Substitutions at the interface between an antibody Fv and a stress-response A/B barrel protein

The target is a stress-response A/B barrel domain-containing protein, represented here by the sequence: MIRHTVLFKFKPDFPAADRAAWIQGLNRMEGNIPGLLSLTHGPDVLRQDRSFDYAIVADFNAVEDIDVYNFHPLHEPLKKYSFPNSEQIVAVDFTL

Its binding site is a mostly helical surface on which acidic side chains and lysines lie among exposed hydrophobic residues. The binder is an antibody Fv, whose heavy chain (HC) and light chain (LC) variable domains start as: VH: QITLKESGPTLVKPTQTLTLTCTVSGFSVTSDSIHWIRQPPGKALEWLGVIFIRGVKYYNAAFMSRLTITKDNSKNQVVLTMNNMDPVDTATYYCARQRNWVYYFDYWGQGTLVTVSS VL: DIQMTQSPSSLSASVGDRVTITCKASQDIYYWLAWYQQKPGKAPKLLIYDASKRFTGVPDRFSGSGYGTDFTFTISSLQPEDIATYFCQQLRGGRATFGQGTKLEIK

Here is the predicted structure of the unmutated complex.
Amino acid sequence: MIRHTVLFKFKPDFPAADRAAWIQGLNRMEGNIPGLLSLTHGPDVLRQDRSFDYAIVADFNAVEDIDVYNFHPLHEPLKKYSFPNSEQIVAVDFTL
Amino acid sequence: QITLKESGPTLVKPTQTLTLTCTVSGFSVTSDSIHWIRQPPGKALEWLGVIFIRGVKYYNAAFMSRLTITKDNSKNQVVLTMNNMDPVDTATYYCARQRNWVYYFDYWGQGTLVTVSS
Amino acid sequence: DIQMTQSPSSLSASVGDRVTITCKASQDIYYWLAWYQQKPGKAPKLLIYDASKRFTGVPDRFSGSGYGTDFTFTISSLQPEDIATYFCQQLRGGRATFGQGTKLEIK
């Protein structure tokens, strides 16, 4: 079992409507992607100097399921919002 | 010094199986994905398939019945196998790198011309 | 399956001319379009990625634009070494398709 953890630091000009559409897309994925066991996401609540803005934590059955997730029709289009509107995206993938 | 190099036979008879090897250097096949693309003489590029960093494979539907892509992580190699070759399969065969998260091929092998004739 | 329709199929221009090539995708590919240069007997070389970004070492006379389905590639002032075939490529869904190519010749 693999935990996929992604942290986002957004650009200041990330349009609010696009961010909302991105979040709605994240909500549609749980239960609908093969090998995705759970998905939790949310904004940072402490807002410290070291804080990023948003996190996704997803658990997968096996590491191969992350490749399926990456190109899945429910996930792939969301990158059109997050990738151009992020200053930084960092990830850790680890075994549970 | 990222490089990809295709190797294998340059002449194949009809009905035979083609096996091509893409040997990569300057990166690992566990970090980046490898695609196979071919170009018949004077014609457009045709995408054949991909093997992703974690071993998932996608094939062009037109070729999937006779196409297999495998990799050997320890040798840093990706292998294309294409069964039942026909003269229309005469083409230059390329391997190309897709870095994780991008939608383009930044490095290509030099290509190898495979001729299918009696 | 996403089809890429490229025009024109061939083009003849003089040194110093502005050259424009277009690609149309059959489905929305957002900004996920690349342009390549291919000289005879050589492998393709990446020029433009993400519709408008120049790859490392690519001269600024090469540019691209577009979003969604309609994309344009431009050479602002054609040079003799730009004789080649140019083509676009999409990779949405992890499956690539290519434009048929535009053969560029110098008058």

All structures and binding effects described here come from computation, not from experiment. Numbering is sequential along each chain and follows no antibody scheme. Binder residues are marked HC or LC, and unmarked residues belong to the target.

In the starting complex, CDR-H2 lies against V63, E64, I66, D67 and F71, while CDR-H3, CDR-L1 and CDR-L3 together cover E76, K79, K80, F83 and P84. Each step is compared with the parent sequence, meaning the best design up to that point.

The first step introduces LC Y31D in CDR-L1, and the variant's predicted affinity for the target falls sharply. The tyrosine rests against P84, whereas the aspartate has no lasting contact with the target. HC W101 gains contacts with H75 and K79, but these apparently cannot replace an aromatic ring lying on a proline. The parent sequence is retained.

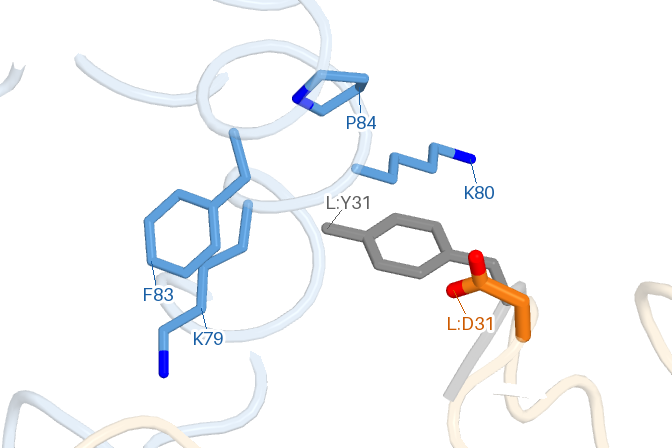
LC Y31D near K80, F83 and P84, with the old side chain in gray, the new one in orange and target residues in blue. Here and below, any dashes link polar atoms that lie close in one sampled model; only those that persist from model to model count as bonds in the text.

LC Y31K places the opposite charge at the same position and, on this prediction, would make binding much weaker. The variant cannot be placed reliably on the target. Since both charges fare badly, loss of the tyrosine is a likelier cause than the sign of the charge, and the tyrosine stays.

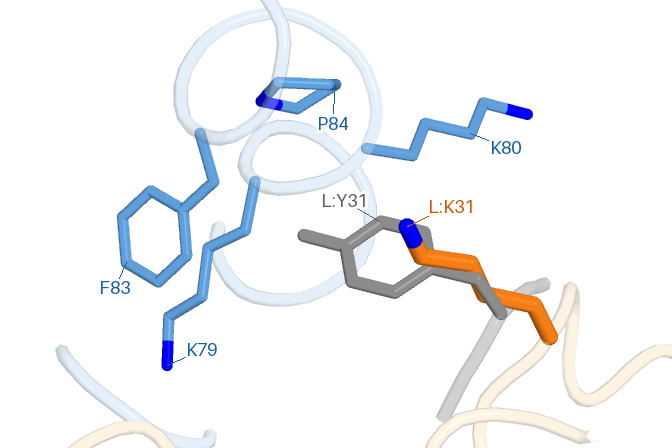
LC Y31K beside target residues K79, K80, F83 and P84.

The modeling suggests that HC G55T with LC Y30N/Y31F greatly loosens binding relative to the parent sequence. In the parent, HC G55 grazes D67, and LC Y30 and LC Y31 lie against K80 and P84, respectively. The variant has no dependable binding mode, so the loss cannot be assigned to any one substitution, and all three are discarded.

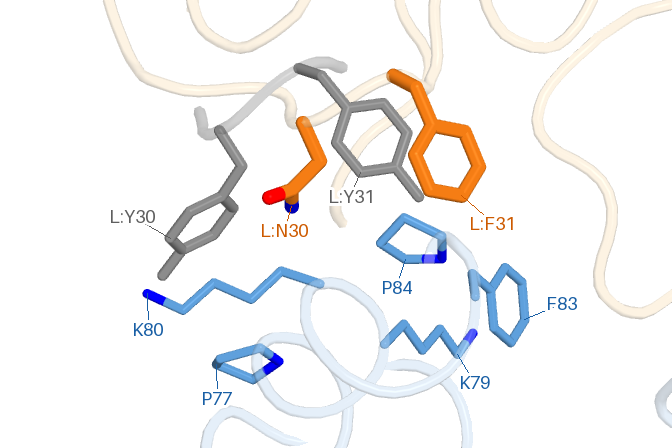
LC Y30N/Y31F with target residues P77, K80, F83 and P84.

HC Y58E with LC W32Y/G94L is a large predicted loss for binding. LC W32 normally spans E76, K79 and K80, while HC Y58 and LC G94 sit at the margin near F71. A smaller ring may cover the lysine side chains less well, but the variant's placement is uncertain and the other substitutions could matter as much. The parent sequence stands.

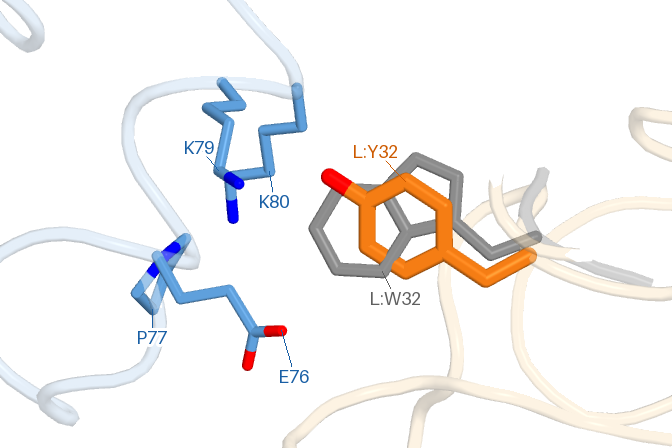
LC W32Y near E76, K79 and K80, with the variant laid onto the parent's pose.

For HC R54Y in CDR-H2, the computed change in binding is an increase. The arginine lies against V63, I66 and D67 and forms a salt bridge with D67. Tyrosine gives up that bridge but keeps the packing and the backbone hydrogen bond to D67, and it also reaches E64. Nearby, HC G55 and HC V56 gain backbone hydrogen bonds to D67, and HC V56 meets V68. A loop seated more closely around the aspartate thus seems worth more than the charge pair. This variant becomes the parent sequence.

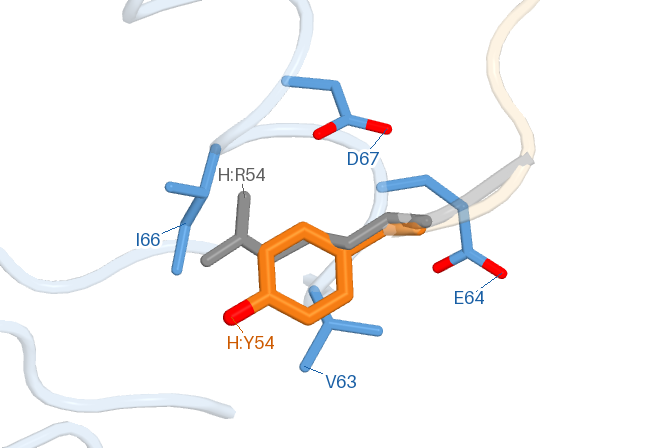
HC R54Y with target residues V63, E64, I66 and D67.

The HC F52L mutant, altered in the same loop, shows enhanced binding in the prediction. Leucine contacts D67 and F71 just as phenylalanine does, and HC Y58 now settles against F71. A contact between HC Y103 and F71 is lost, as is a salt bridge from LC R92 to E76. The smaller nonpolar side chain may let its neighbors fit better around F71, although these mixed changes do not fully explain the gain. HC F52L is carried forward.

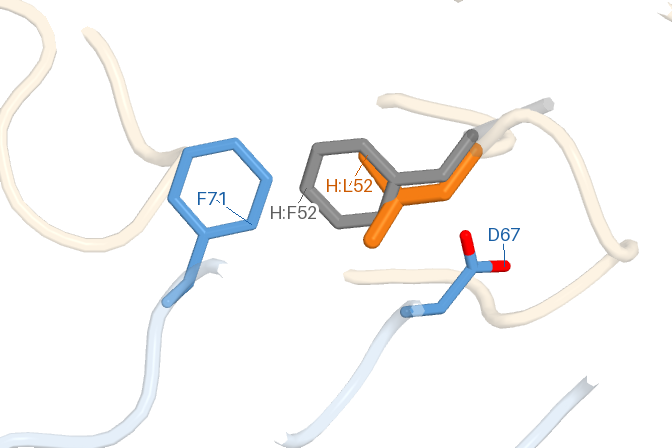
HC F52L beside target residues D67 and F71.

With HC L52H and LC Y31H/G93A, the expected affinity drops steeply. The parent uses these positions to cover D67 and F71, to lie on K80 and P84, and to form a backbone hydrogen bond to E76, respectively. No reliable complex emerges to show which interactions survive, and the variant is set aside.

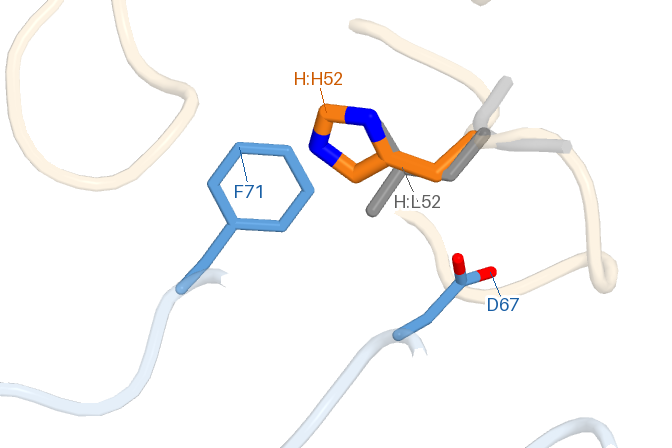
HC L52H, one of this step's substitutions, near D67 and F71.

HC Y54E/Y58E with LC G94L would, as modeled, make binding far weaker. The two tyrosines being replaced contact V63, I66, D67 and F71 between them. Glutamates here could both sacrifice that packing and repel E64 and D67, but without a trustworthy structure or separate variants this remains conjecture. The parent sequence is unchanged.

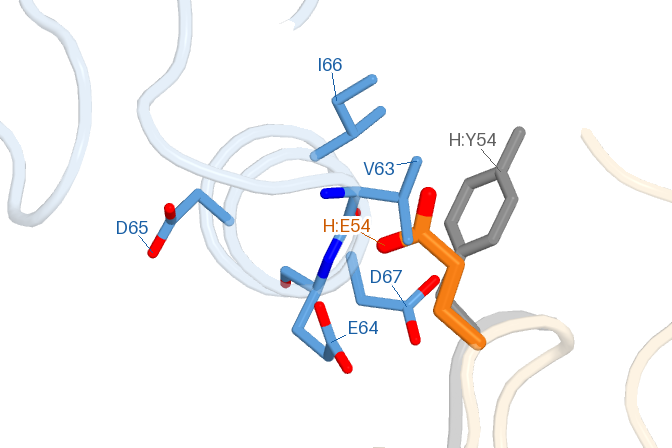
HC Y54E near V63, E64, I66 and D67, with the variant superimposed on the parent's pose.

The calculation suggests that HC Y54V with LC Y31V/G93Y markedly loosens binding. Short valines replace the rings that rest on V63 and I66 at one end of the site and on K80 and P84 at the other, and a bulky residue replaces the glycine bonded to E76. The variant's position on the target is unresolved, as is each substitution's share of the loss. None is kept.

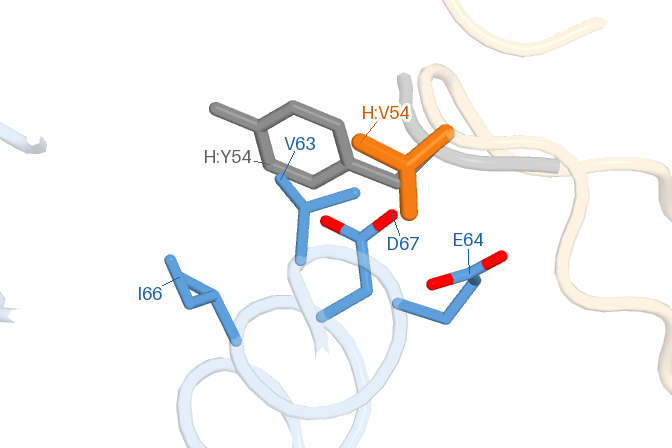
HC Y54V with target residues V63, E64, I66 and D67.

LC G93V in CDR-L3 is a predicted loss for binding. Valine preserves the backbone hydrogen bond to E76 and adds contact with P73, while HC Q98 meets F71 and LC R92 pairs with E76. However, HC Y103 loses its hydrogen bonds to E76 and K79. The branched side chain may disturb this polar network at a cost greater than the new contacts repay, and the glycine is retained.

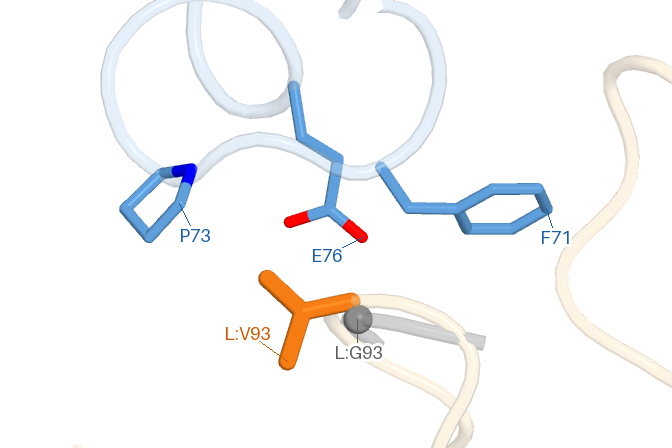
LC G93V among target residues F71, P73 and E76.

For HC L52N, the computed effect on binding is a large decrease. Asparagine trades the leucine's packing against D67 and F71 for a hydrogen bond to D67. HC Y58 also bonds to D67 and LC R92 forms a salt bridge with E76, but HC Y54, HC G55 and HC V56 all lose their backbone hydrogen bonds to D67. The new partners appear to displace a better arrangement around the aspartate, so the leucine stays.

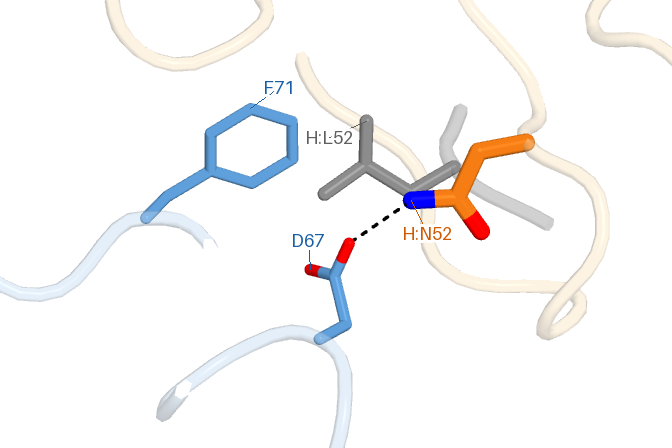
HC L52N beside target residues D67 and F71.

The LC G94R mutant has greatly diminished binding in the model. Glycine only brushes F71 and E76, whereas arginine lies against F71. At the same time HC Y58 loses its contact with F71, and HC Y103 its hydrogen bond to K79. The long, charged side chain plausibly intrudes on a surface better served by the heavy chain, and it is not adopted.

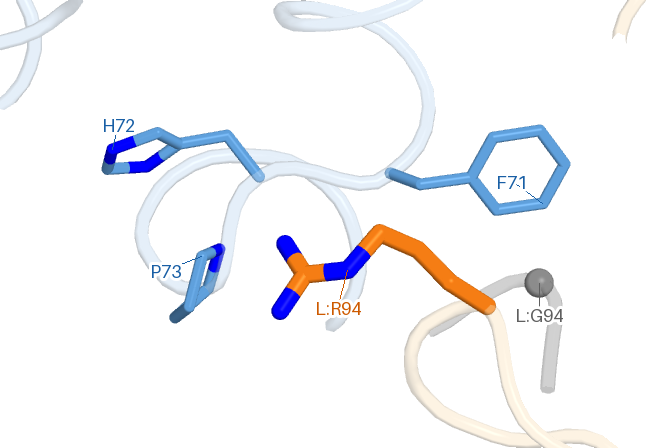
LC G94R near target residues F71, H72 and P73.

With HC L52H alone, predicted affinity decreases strongly. Histidine keeps the contact with F71 but not with D67. Also lost are the contacts of HC V56 with V68 and HC Y58 with F71, along with the hydrogen bond from HC Y103 to K79. Together with the asparagine result, this suggests that polar side chains fit poorly here. The parent sequence is kept.

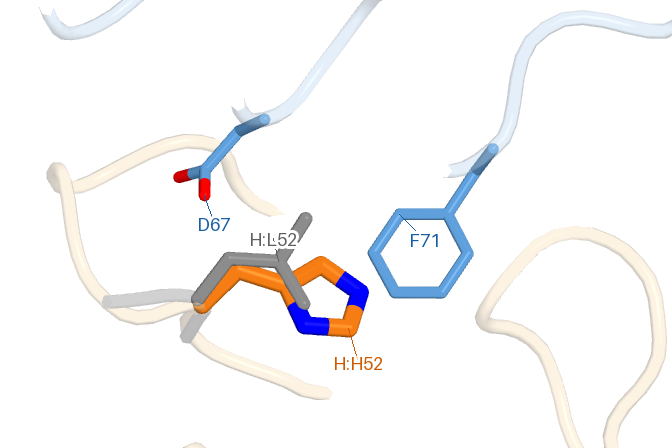
The single substitution HC L52H with D67 and F71.

On this prediction, HC L52I/G55M/Q98R would make binding weaker. Isoleucine maintains contact with D67 and F71, and the arginine in CDR-H3 rests on F71, which the glutamine only skims. The methionine, however, lacks the glycine's backbone hydrogen bond to D67, and HC Y103 no longer bonds to K79. Glycine may favor the turn that cradles D67, though its role is not isolated. The set is rejected.

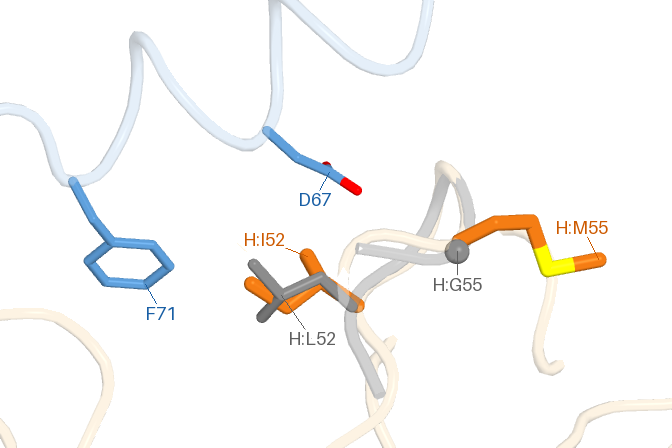
HC L52I/G55M beside target residues D67 and F71.

The modeled complex suggests that HC S33H/Q98L/W101N tightens binding relative to the parent sequence. In CDR-H1, histidine reaches F71 where serine makes no stable contact, while HC L98 remains as marginal to F71 as the glutamine it replaces. HC W101 spreads over N70, H75, K79 and F83, whereas HC N101 keeps the contact with F83 and hydrogen-bonds to K79, which loses its bond to HC Y103. Fuller coverage of F71 and a new acceptor for the lysine could both help, but their contributions cannot be separated. All three substitutions are carried forward.

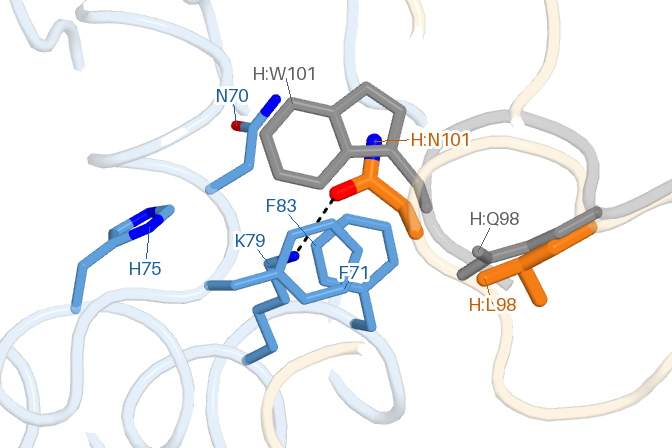
HC Q98L/W101N with target residues N70, F71, H75, K79 and F83.

The best design overall combines HC S33H/F52L/R54Y/Q98L/W101N with the original light chain: VH: QITLKESGPTLVKPTQTLTLTCTVSGFSVTSDHIHWIRQPPGKALEWLGVILIYGVKYYNAAFMSRLTITKDNSKNQVVLTMNNMDPVDTATYYCARLRNNVYYFDYWGQGTLVTVSS VL: DIQMTQSPSSLSASVGDRVTITCKASQDIYYWLAWYQQKPGKAPKLLIYDASKRFTGVPDRFSGSGYGTDFTFTISSLQPEDIATYFCQQLRGGRATFGQGTKLEIK

It is predicted to bind far better than the starting design, and its interface is modeled with confidence.

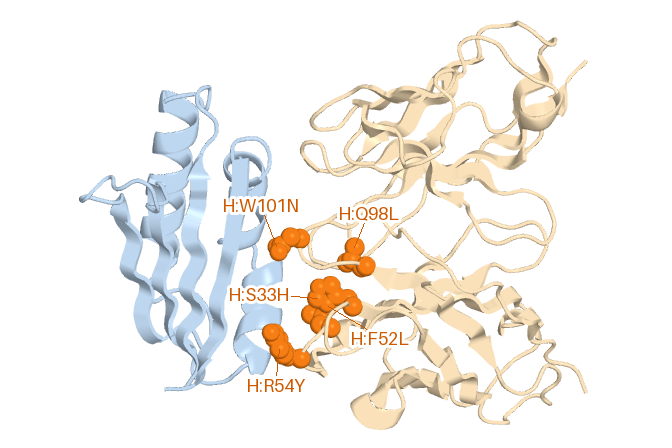
The whole final complex, with the target in pale blue, the binder in pale orange and the side chains that differ from the start as orange spheres.

Against this target, the predictions favor a CDR-H2 loop that holds D67 through backbone hydrogen bonds from HC Y54, HC G55 and HC V56 while covering V63, I66 and V68. Tyrosine is preferred to arginine at HC position 54, and nonpolar leucine to phenylalanine at HC position 52, where it joins HC H33 and HC Y58 around F71. Across the site, the favored design lays the aromatic rings of LC Y30, LC Y31 and LC W32 over the lysines and prolines. It offers hydrogen bonds to E76 from HC Y103 and LC G93, and to K79 from HC N101. The predictions disfavor charge at LC position 31, polar residues at HC position 52, and valine or arginine in place of LC G93 and LC G94, respectively. An added contact is best judged together with whatever the neighboring residues lose to make room for it.